Side-chain substitutions in a minibinder against a Thermoprotei nucleotidyl transferase

The target is a polymerase nucleotidyl transferase domain-containing protein from Thermoprotei, possibly represented here by a single domain.

Target sequence: MLRDWTKYAEAIARAVRELLPEARIYVFGSVVTGKAVGSSDVDILVVTRELPRLHLERARIKALVEERCGLPHYHPFEIHLVTPDEAEPFLRRGKVVELLI

Starting binder sequence: NKKRSTLLYRYLMNAGRETLELNGFKGKKEFKEFKKVLRKEFEKEIDGDFEKAKENLLRIFERFVEKIKKLQ

Folding the sequences together gives this model.
Amino acid sequence: MLRDWTKYAEAIARAVRELLPEARIYVFGSVVTGKAVGSSDVDILVVTRELPRLHLERARIKALVEERCGLPHYHPFEIHLVTPDEAEPFLRRGKVVELLI
Amino acid sequence: NKKRSTLLYRYLMNAGRETLELNGFKGKKEFKEFKKVLRKEFEKEIDGDFEKAKENLLRIFERFVEKIKKLQ
């Protein structure tokens, strides 16, 4: 799965778009800095203003995205759902790559 | 029944991530262990007994939440 992470990241982005059509989607972490190893996570940042404030509702959305993509039960993707204000610390940490879907 | 257990597993995994994030990412070691334990319990394949699977998975999540609260 990690070798083909871009294919799965695109599938995740499509599923996110269906549920959150205004979202901007980024990849960050070791896969974009070139430091990824076999046990590394692939961090997906989903930024939208139309997001529940209750974090358990955000967890429900992420679970639905994973289910729609048919991700295996063990997968390296870490999906972060945030508002634009919450995104600032993530975007400041280093390299991000936007997925244009 | 497997589909309901799978969705609950995905939900609790992500609820655990939300819990860690709300705690300022304090408790990464505890979260890593939570992920391992939750996955292992889910993989026991408790066929046809969704209520037992639900009970076990929720207990694991509640224990993780308690551990995070103690780090405050």

All structures and outcomes described here come from computational prediction, and none from measurement.

The first trial changes binder Tyr9 to Ala and Phe42 to His. Both original rings rest against His73 in a target loop, and Tyr9 also hydrogen-bonds to its backbone. With these substitutions, contact with the target is predicted to weaken greatly. His42 still meets His73, but Ala9 hardly reaches it. The loop probably needs more cover than alanine gives, although either change may contribute.

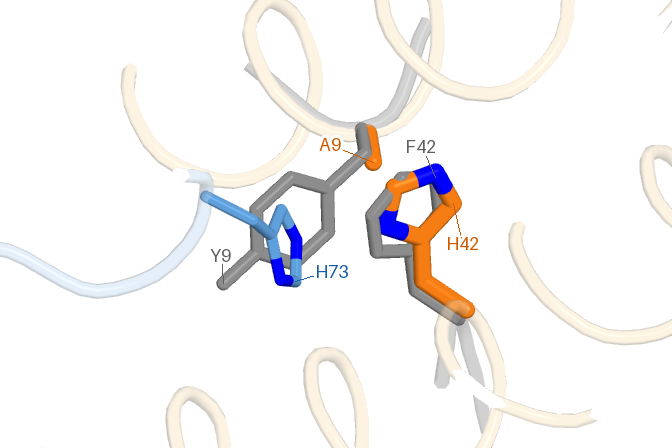
Tyr9 to Ala and Phe42 to His beside target His73, with old side chains in gray, new ones in orange and target residues in blue. The close-ups each come from a single predicted structure, whose polar contacts are dashed; the text goes by what most predictions agree on, which may be fewer bonds.

The next trial makes the single substitution Tyr9 to Ser, where the binder's first helix meets target His73. This variant is predicted to bind more weakly than the working design, which is still the starting sequence. Ser9 only grazes His73, and binder Phe42 loses its contact there too. A hydroxyl on so short a side chain apparently cannot replace the ring.

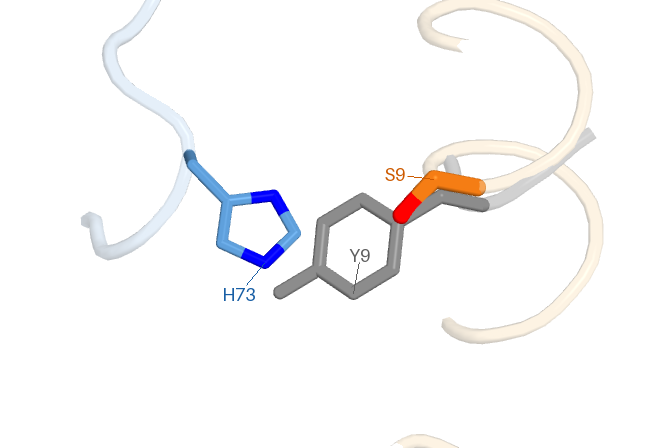
Tyr9 to Ser beside target His73.

Binder Asn14 to Gln is then paired with Phe42 to Asp. Asn14 lies against Ala59 and Lys62 on a target helix and hydrogen-bonds to Glu66, while Phe42 covers His73. Next to the working design, the variant is predicted to bind far worse. Gln14 keeps those contacts and adds a hydrogen bond to Lys62, but Asp42 leaves the interface and Tyr9 loses its backbone bond. Uncovering His73 is a plausible cause, though it is not tested separately.

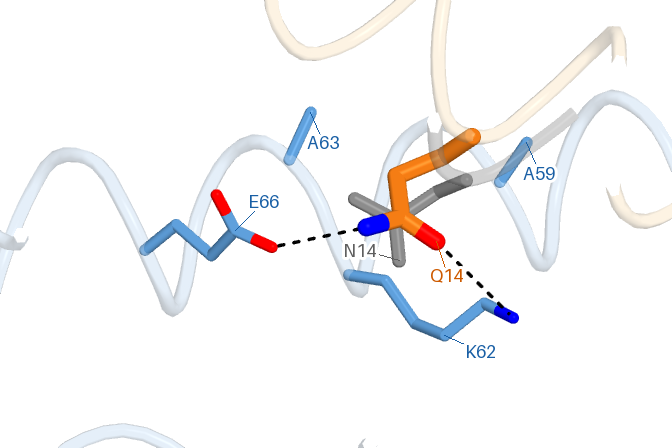
Asn14 to Gln among target Ala59, Lys62, Ala63 and Glu66.

Leu22 to Phe modifies the binder where its first helix meets target His55, and predicted affinity falls. The phenylalanine lies against the same histidine and finds no new partner. The contacts do not explain the loss, though the rigid ring may fit less comfortably than leucine.

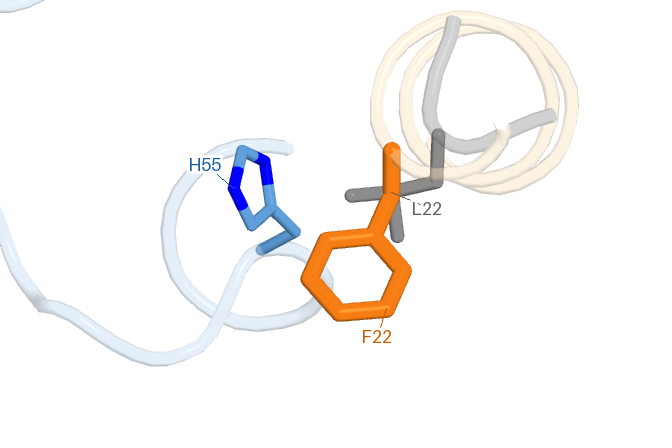
Leu22 to Phe beside target His55.

The following trial combines binder Arg17 to Leu with Lys35 to Arg. Both original residues form salt bridges with Glu78 on a target strand. The pair is predicted to be strongly unfavorable for binding. Arg35 bridges to Asp41 as well as Glu78, but Leu17 has no stable partner and binder Tyr9 comes away from His73. These distant changes suggest a shift in docking that the extra salt bridge does not repay.

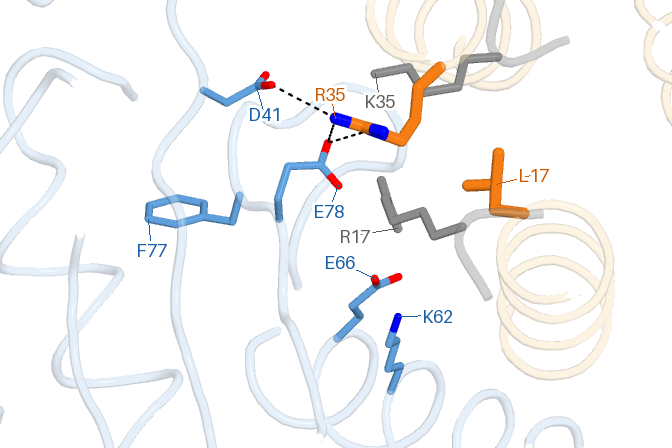
Lys35 to Arg and Arg17 to Leu near target Asp41, Lys62, Glu66 and Glu78.

Binder Glu18 to Trp comes next, with Arg39 to Ile. Glu18 hydrogen-bonds to target His55, lies along Arg58 and Ala59, and forms a salt bridge with Lys62; Arg39, on the second helix, rests on target Tyr74. The predicted effect is much weaker binding. Ile39 stays on Tyr74, while Trp18 keeps the bond to His55 and touches Leu56 but gives up the other partners. A bulky neutral ring probably suits this basic patch less than a carboxylate does.

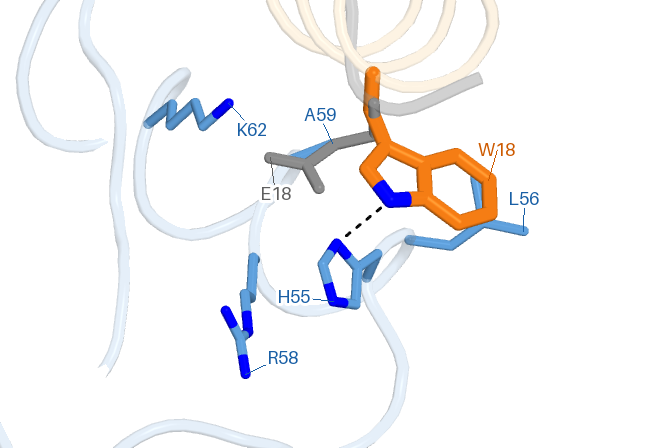
Glu18 to Trp near target His55, Leu56, Arg58, Ala59 and Lys62.

Another trial makes Thr6 to Val and Tyr9 to Phe. Binder Thr6 only brushes target Glu67 and His73, whereas Tyr9 both packs and hydrogen-bonds at His73. With this pair applied, contact with the target is expected to persist essentially unchanged, and the working design stays as it is. Val6 remains peripheral, and Phe9 keeps the packing without the hydrogen bond. Set beside the serine result, this suggests that the ring matters more than the hydroxyl.

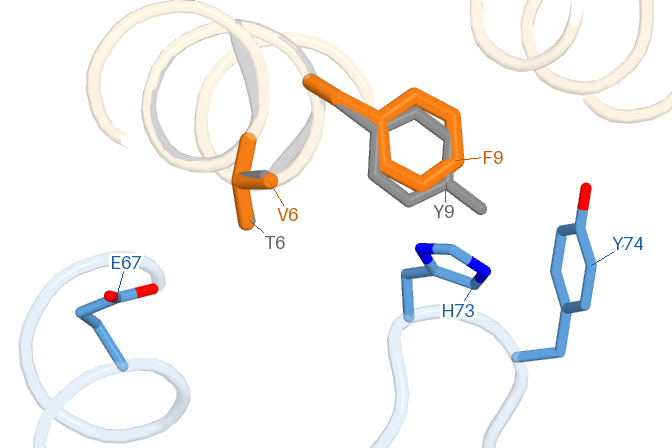
Tyr9 to Phe and Thr6 to Val near target Glu67, His73 and Tyr74.

Arg10 to Glu alters a binder residue that lies over target Ala63, forms salt bridges with Glu66 and Glu67, and hydrogen-bonds to the backbone of Leu71. The variant is expected to bind far more weakly than the working design. No reliable pose emerges, so its contacts cannot be described. A negative charge facing these glutamates probably turns attraction into repulsion.

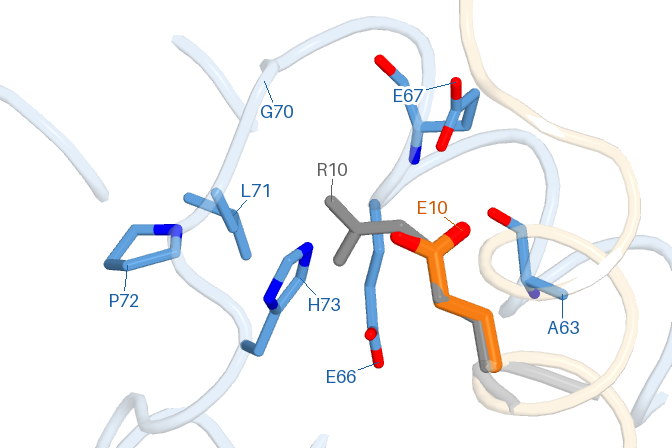
Arg10 to Glu, laid onto the earlier design's pose, near target Ala63, Glu66, Glu67 and Leu71.

Arg39 to His replaces the binder side chain resting on target Tyr74. Compared with the working design, this variant is predicted to bind better, and it becomes the new working design. His39 touches both Tyr74 and His73. The arginine had no salt bridge to the target to lose, and a compact ring may settle more readily against these aromatic loop residues.

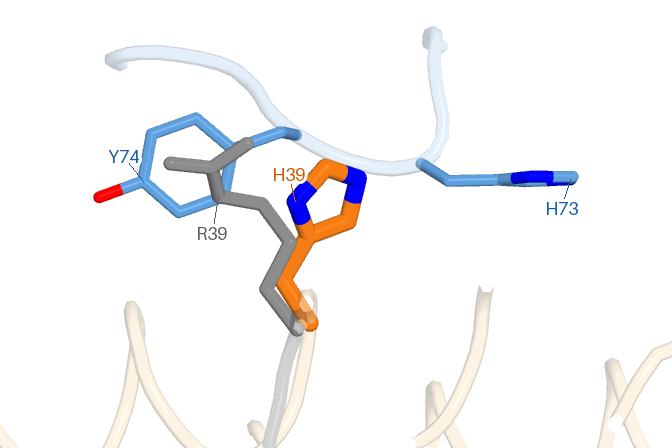
Arg39 to His beside target His73 and Tyr74.

With His39 in place, the binder receives Asn14 to Lys and Leu22 to Asn. Asn14 hydrogen-bonds to target Glu66 beside Ala59 and Lys62, and Leu22 leans on His55. Predicted affinity falls sharply. Lys14 forms a salt bridge with Glu66 and Asn22 hydrogen-bonds to His55, but binder Arg17 loses a salt bridge to Glu66 and Glu21 loses its hydrogen bond to target His80. The new polar contacts may simply displace existing ones.

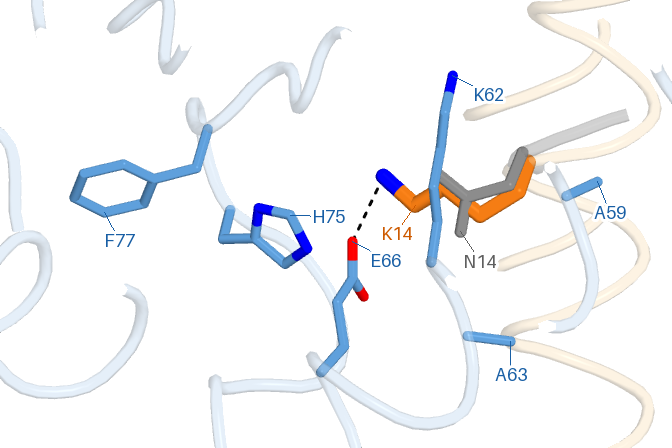
Asn14 to Lys among target Ala59, Lys62, Ala63 and Glu66.

Asn14 to Trp is tried together with Ile46 to Ser. Binder Asn14 sits against the target helix at Glu66, while Ile46 barely reaches His73. The combination is predicted to be highly unfavorable. Ser46 makes no lasting contact. Trp14 keeps a bond to Glu66 and spreads onto target Ala63, His75, Glu78 and Ile79, yet binder Arg17 and Glu21 lose the same links as before. A large residue here may crowd its neighbors despite touching more of the target.

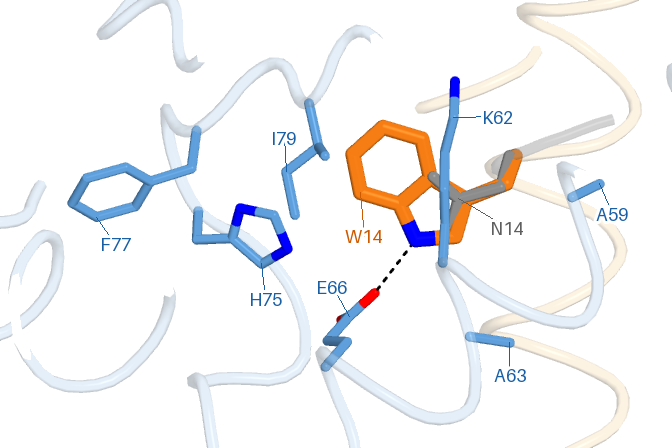
Asn14 to Trp near target Lys62, Glu66, His75 and Ile79.

Binder Arg10 to Met and Glu18 to Ala then alter the residues paired with target Glu66 and Glu67 and with target Lys62, respectively. Computed binding becomes much weaker. Met10 scarcely touches Ala63, and Ala18 retains only packing on His55. The lost salt bridges and hydrogen bonds probably account for the decline, though the share of each position is unknown.

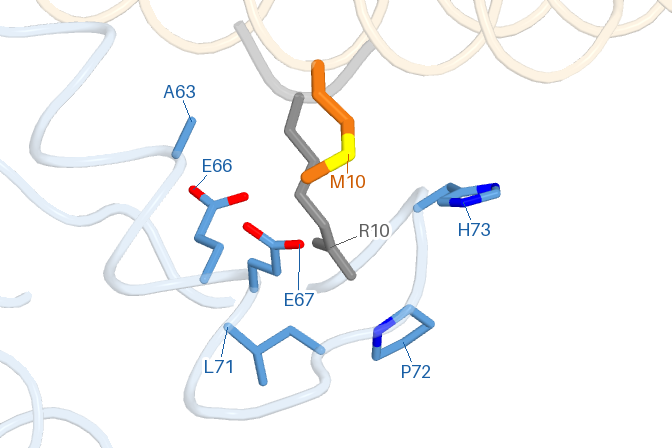
Arg10 to Met near target Ala63, Glu66, Glu67 and Leu71.

Leu7 to Met is next combined with Arg17 to Leu. Binder Leu7 touches target Glu67. In the working design, Arg17 forms salt bridges with Glu66 and Glu78 but also lies near the like charge of Lys62. With these substitutions, contact with the target is predicted to strengthen, and both are carried forward. Met7 extends across Ala63, Leu64 and Glu67, Leu17 lies on Glu78 and His80, and binder Met13 now meets Tyr74. Broader packing and relief of repulsion may outweigh the lost bridges. Leu17 fared poorly alongside Arg35, however, so its value may depend on context or the gain may belong to Met7.

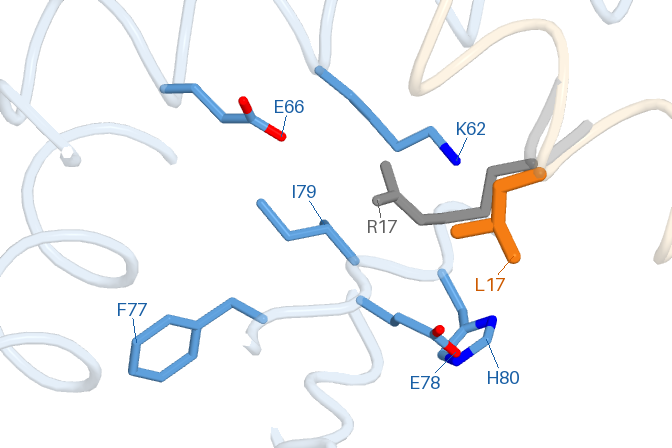
Arg17 to Leu near target Lys62, Glu66, Glu78 and His80.

Glu45 to Thr and Ile68 to Met fall on the binder's second and third helices, where neither residue has a consistent target contact. The variant is expected to bind far more weakly than the working design. The new residues also stay clear of the target, but binder Tyr9 loses its bond to His73, Tyr11 leaves Leu56 and Met13 leaves Tyr74, while other contacts form along the loop. The cause is unclear and may lie in how the binder's helices pack together.

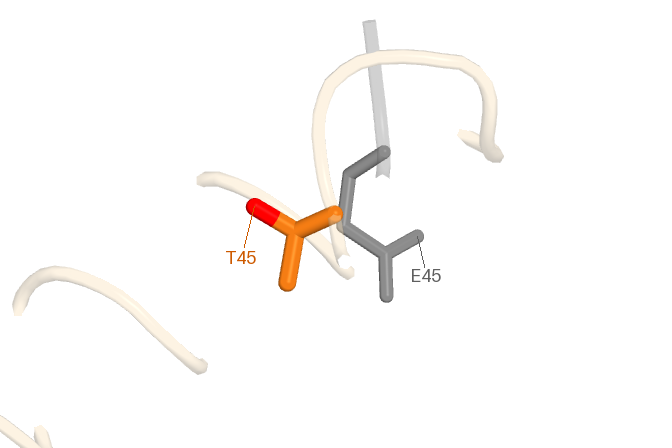
Glu45 to Thr, with the old binder laid onto the new pose and no target residue close enough to draw.

The next substitutions are Lys36 to Met and Phe42 to Leu. Binder Lys36 skims target Tyr74, and Phe42 rests on His73. Against the working design, the variant is predicted to bind much worse. Met36 gains packing on Tyr74, but Leu42 has no firm contact, and binder Met13 slips off Tyr74. Hydrophobicity alone may be insufficient at position 42, although the two effects cannot be separated.

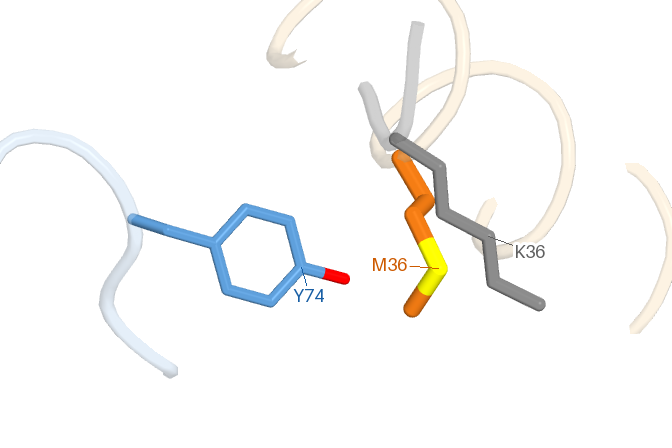
Lys36 to Met beside target Tyr74.

Asn14 to Glu and Phe42 to Ser replace the binder's hydrogen-bond donor to target Glu66 and one of its rings on His73. Modelled affinity drops steeply. Glu14 places a negative charge close to Glu66, while Ser42 and Tyr9 both lose hold of His73. Repulsion and an uncovered loop could each contribute.

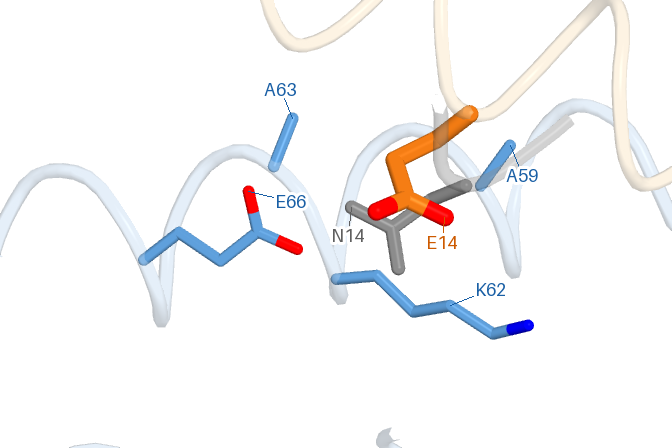
Asn14 to Glu among target Ala59, Lys62, Ala63 and Glu66.

Binder Tyr9 to Val is paired with Lys36 to Trp. Tyr9 packs and hydrogen-bonds at target His73, and Lys36 lightly touches Tyr74. The pair is predicted to be very unfavorable for binding, and no dependable pose is found. Losing the ring at position 9 fits the earlier declines, but the bulk of Trp36 could also interfere.

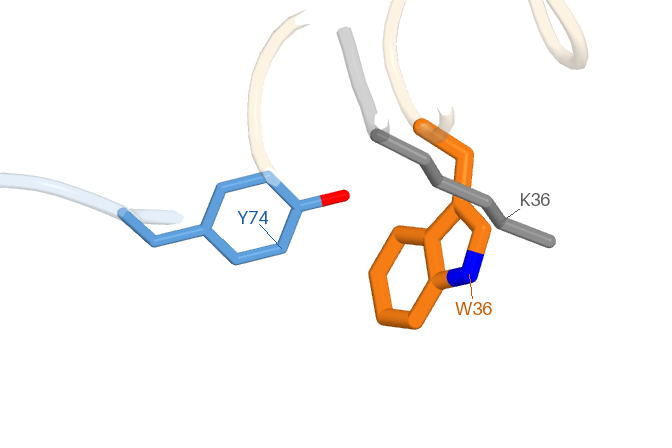
Lys36 to Trp, laid onto the earlier design's pose, beside target Tyr74.

The best design overall carries Leu7 to Met, Arg17 to Leu and Arg39 to His. It is predicted to bind better than the starting design, with a confidently modelled interface.

Final binder sequence: NKKRSTMLYRYLMNAGLETLELNGFKGKKEFKEFKKVLHKEFEKEIDGDFEKAKENLLRIFERFVEKIKKLQ

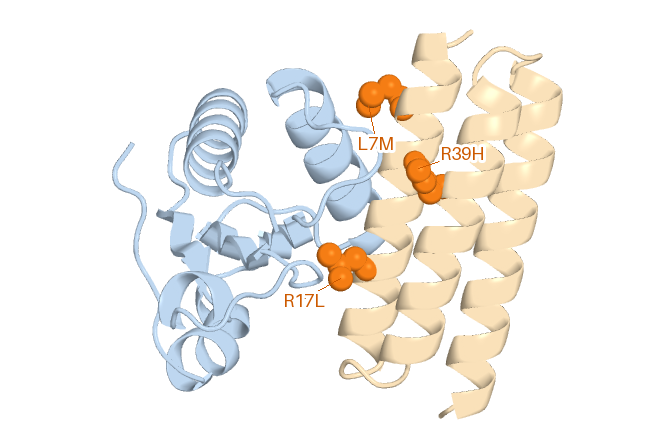
The final complex, with the target in pale blue, the binder in pale orange and the side chains that differ from the start as orange spheres.

Along the target helix, the predictions favor matched charges: binder Arg10 against Glu66 and Glu67, and binder Glu18 against Lys62 and His55. Between them they favor the small, neutral Asn14, although its replacements were all tested alongside other changes. On the same face, binder Met7 covers Ala63 and Leu64, Tyr11 covers Leu56, Ala59 and Arg60, and leucine is preferred to phenylalanine at position 22 against His55.

At the target's His73 and Tyr74 loop, the predictions favor rings on the binder: tyrosine or phenylalanine at position 9, phenylalanine at 42 and histidine at 39. Over the target strand, the best design places Leu17 on Glu78 and His80, Glu21 and Phe25 at His80, and Lys35 between Glu78 and Asp41.

The predictions argue against acidic residues facing Glu66, small residues opposite His73 at positions 9 and 42, and probably bulky ones at 14 and 18. They also counsel caution with new contacts that cost established ones, and with substitutions away from the interface, which can still disturb the modelled fit.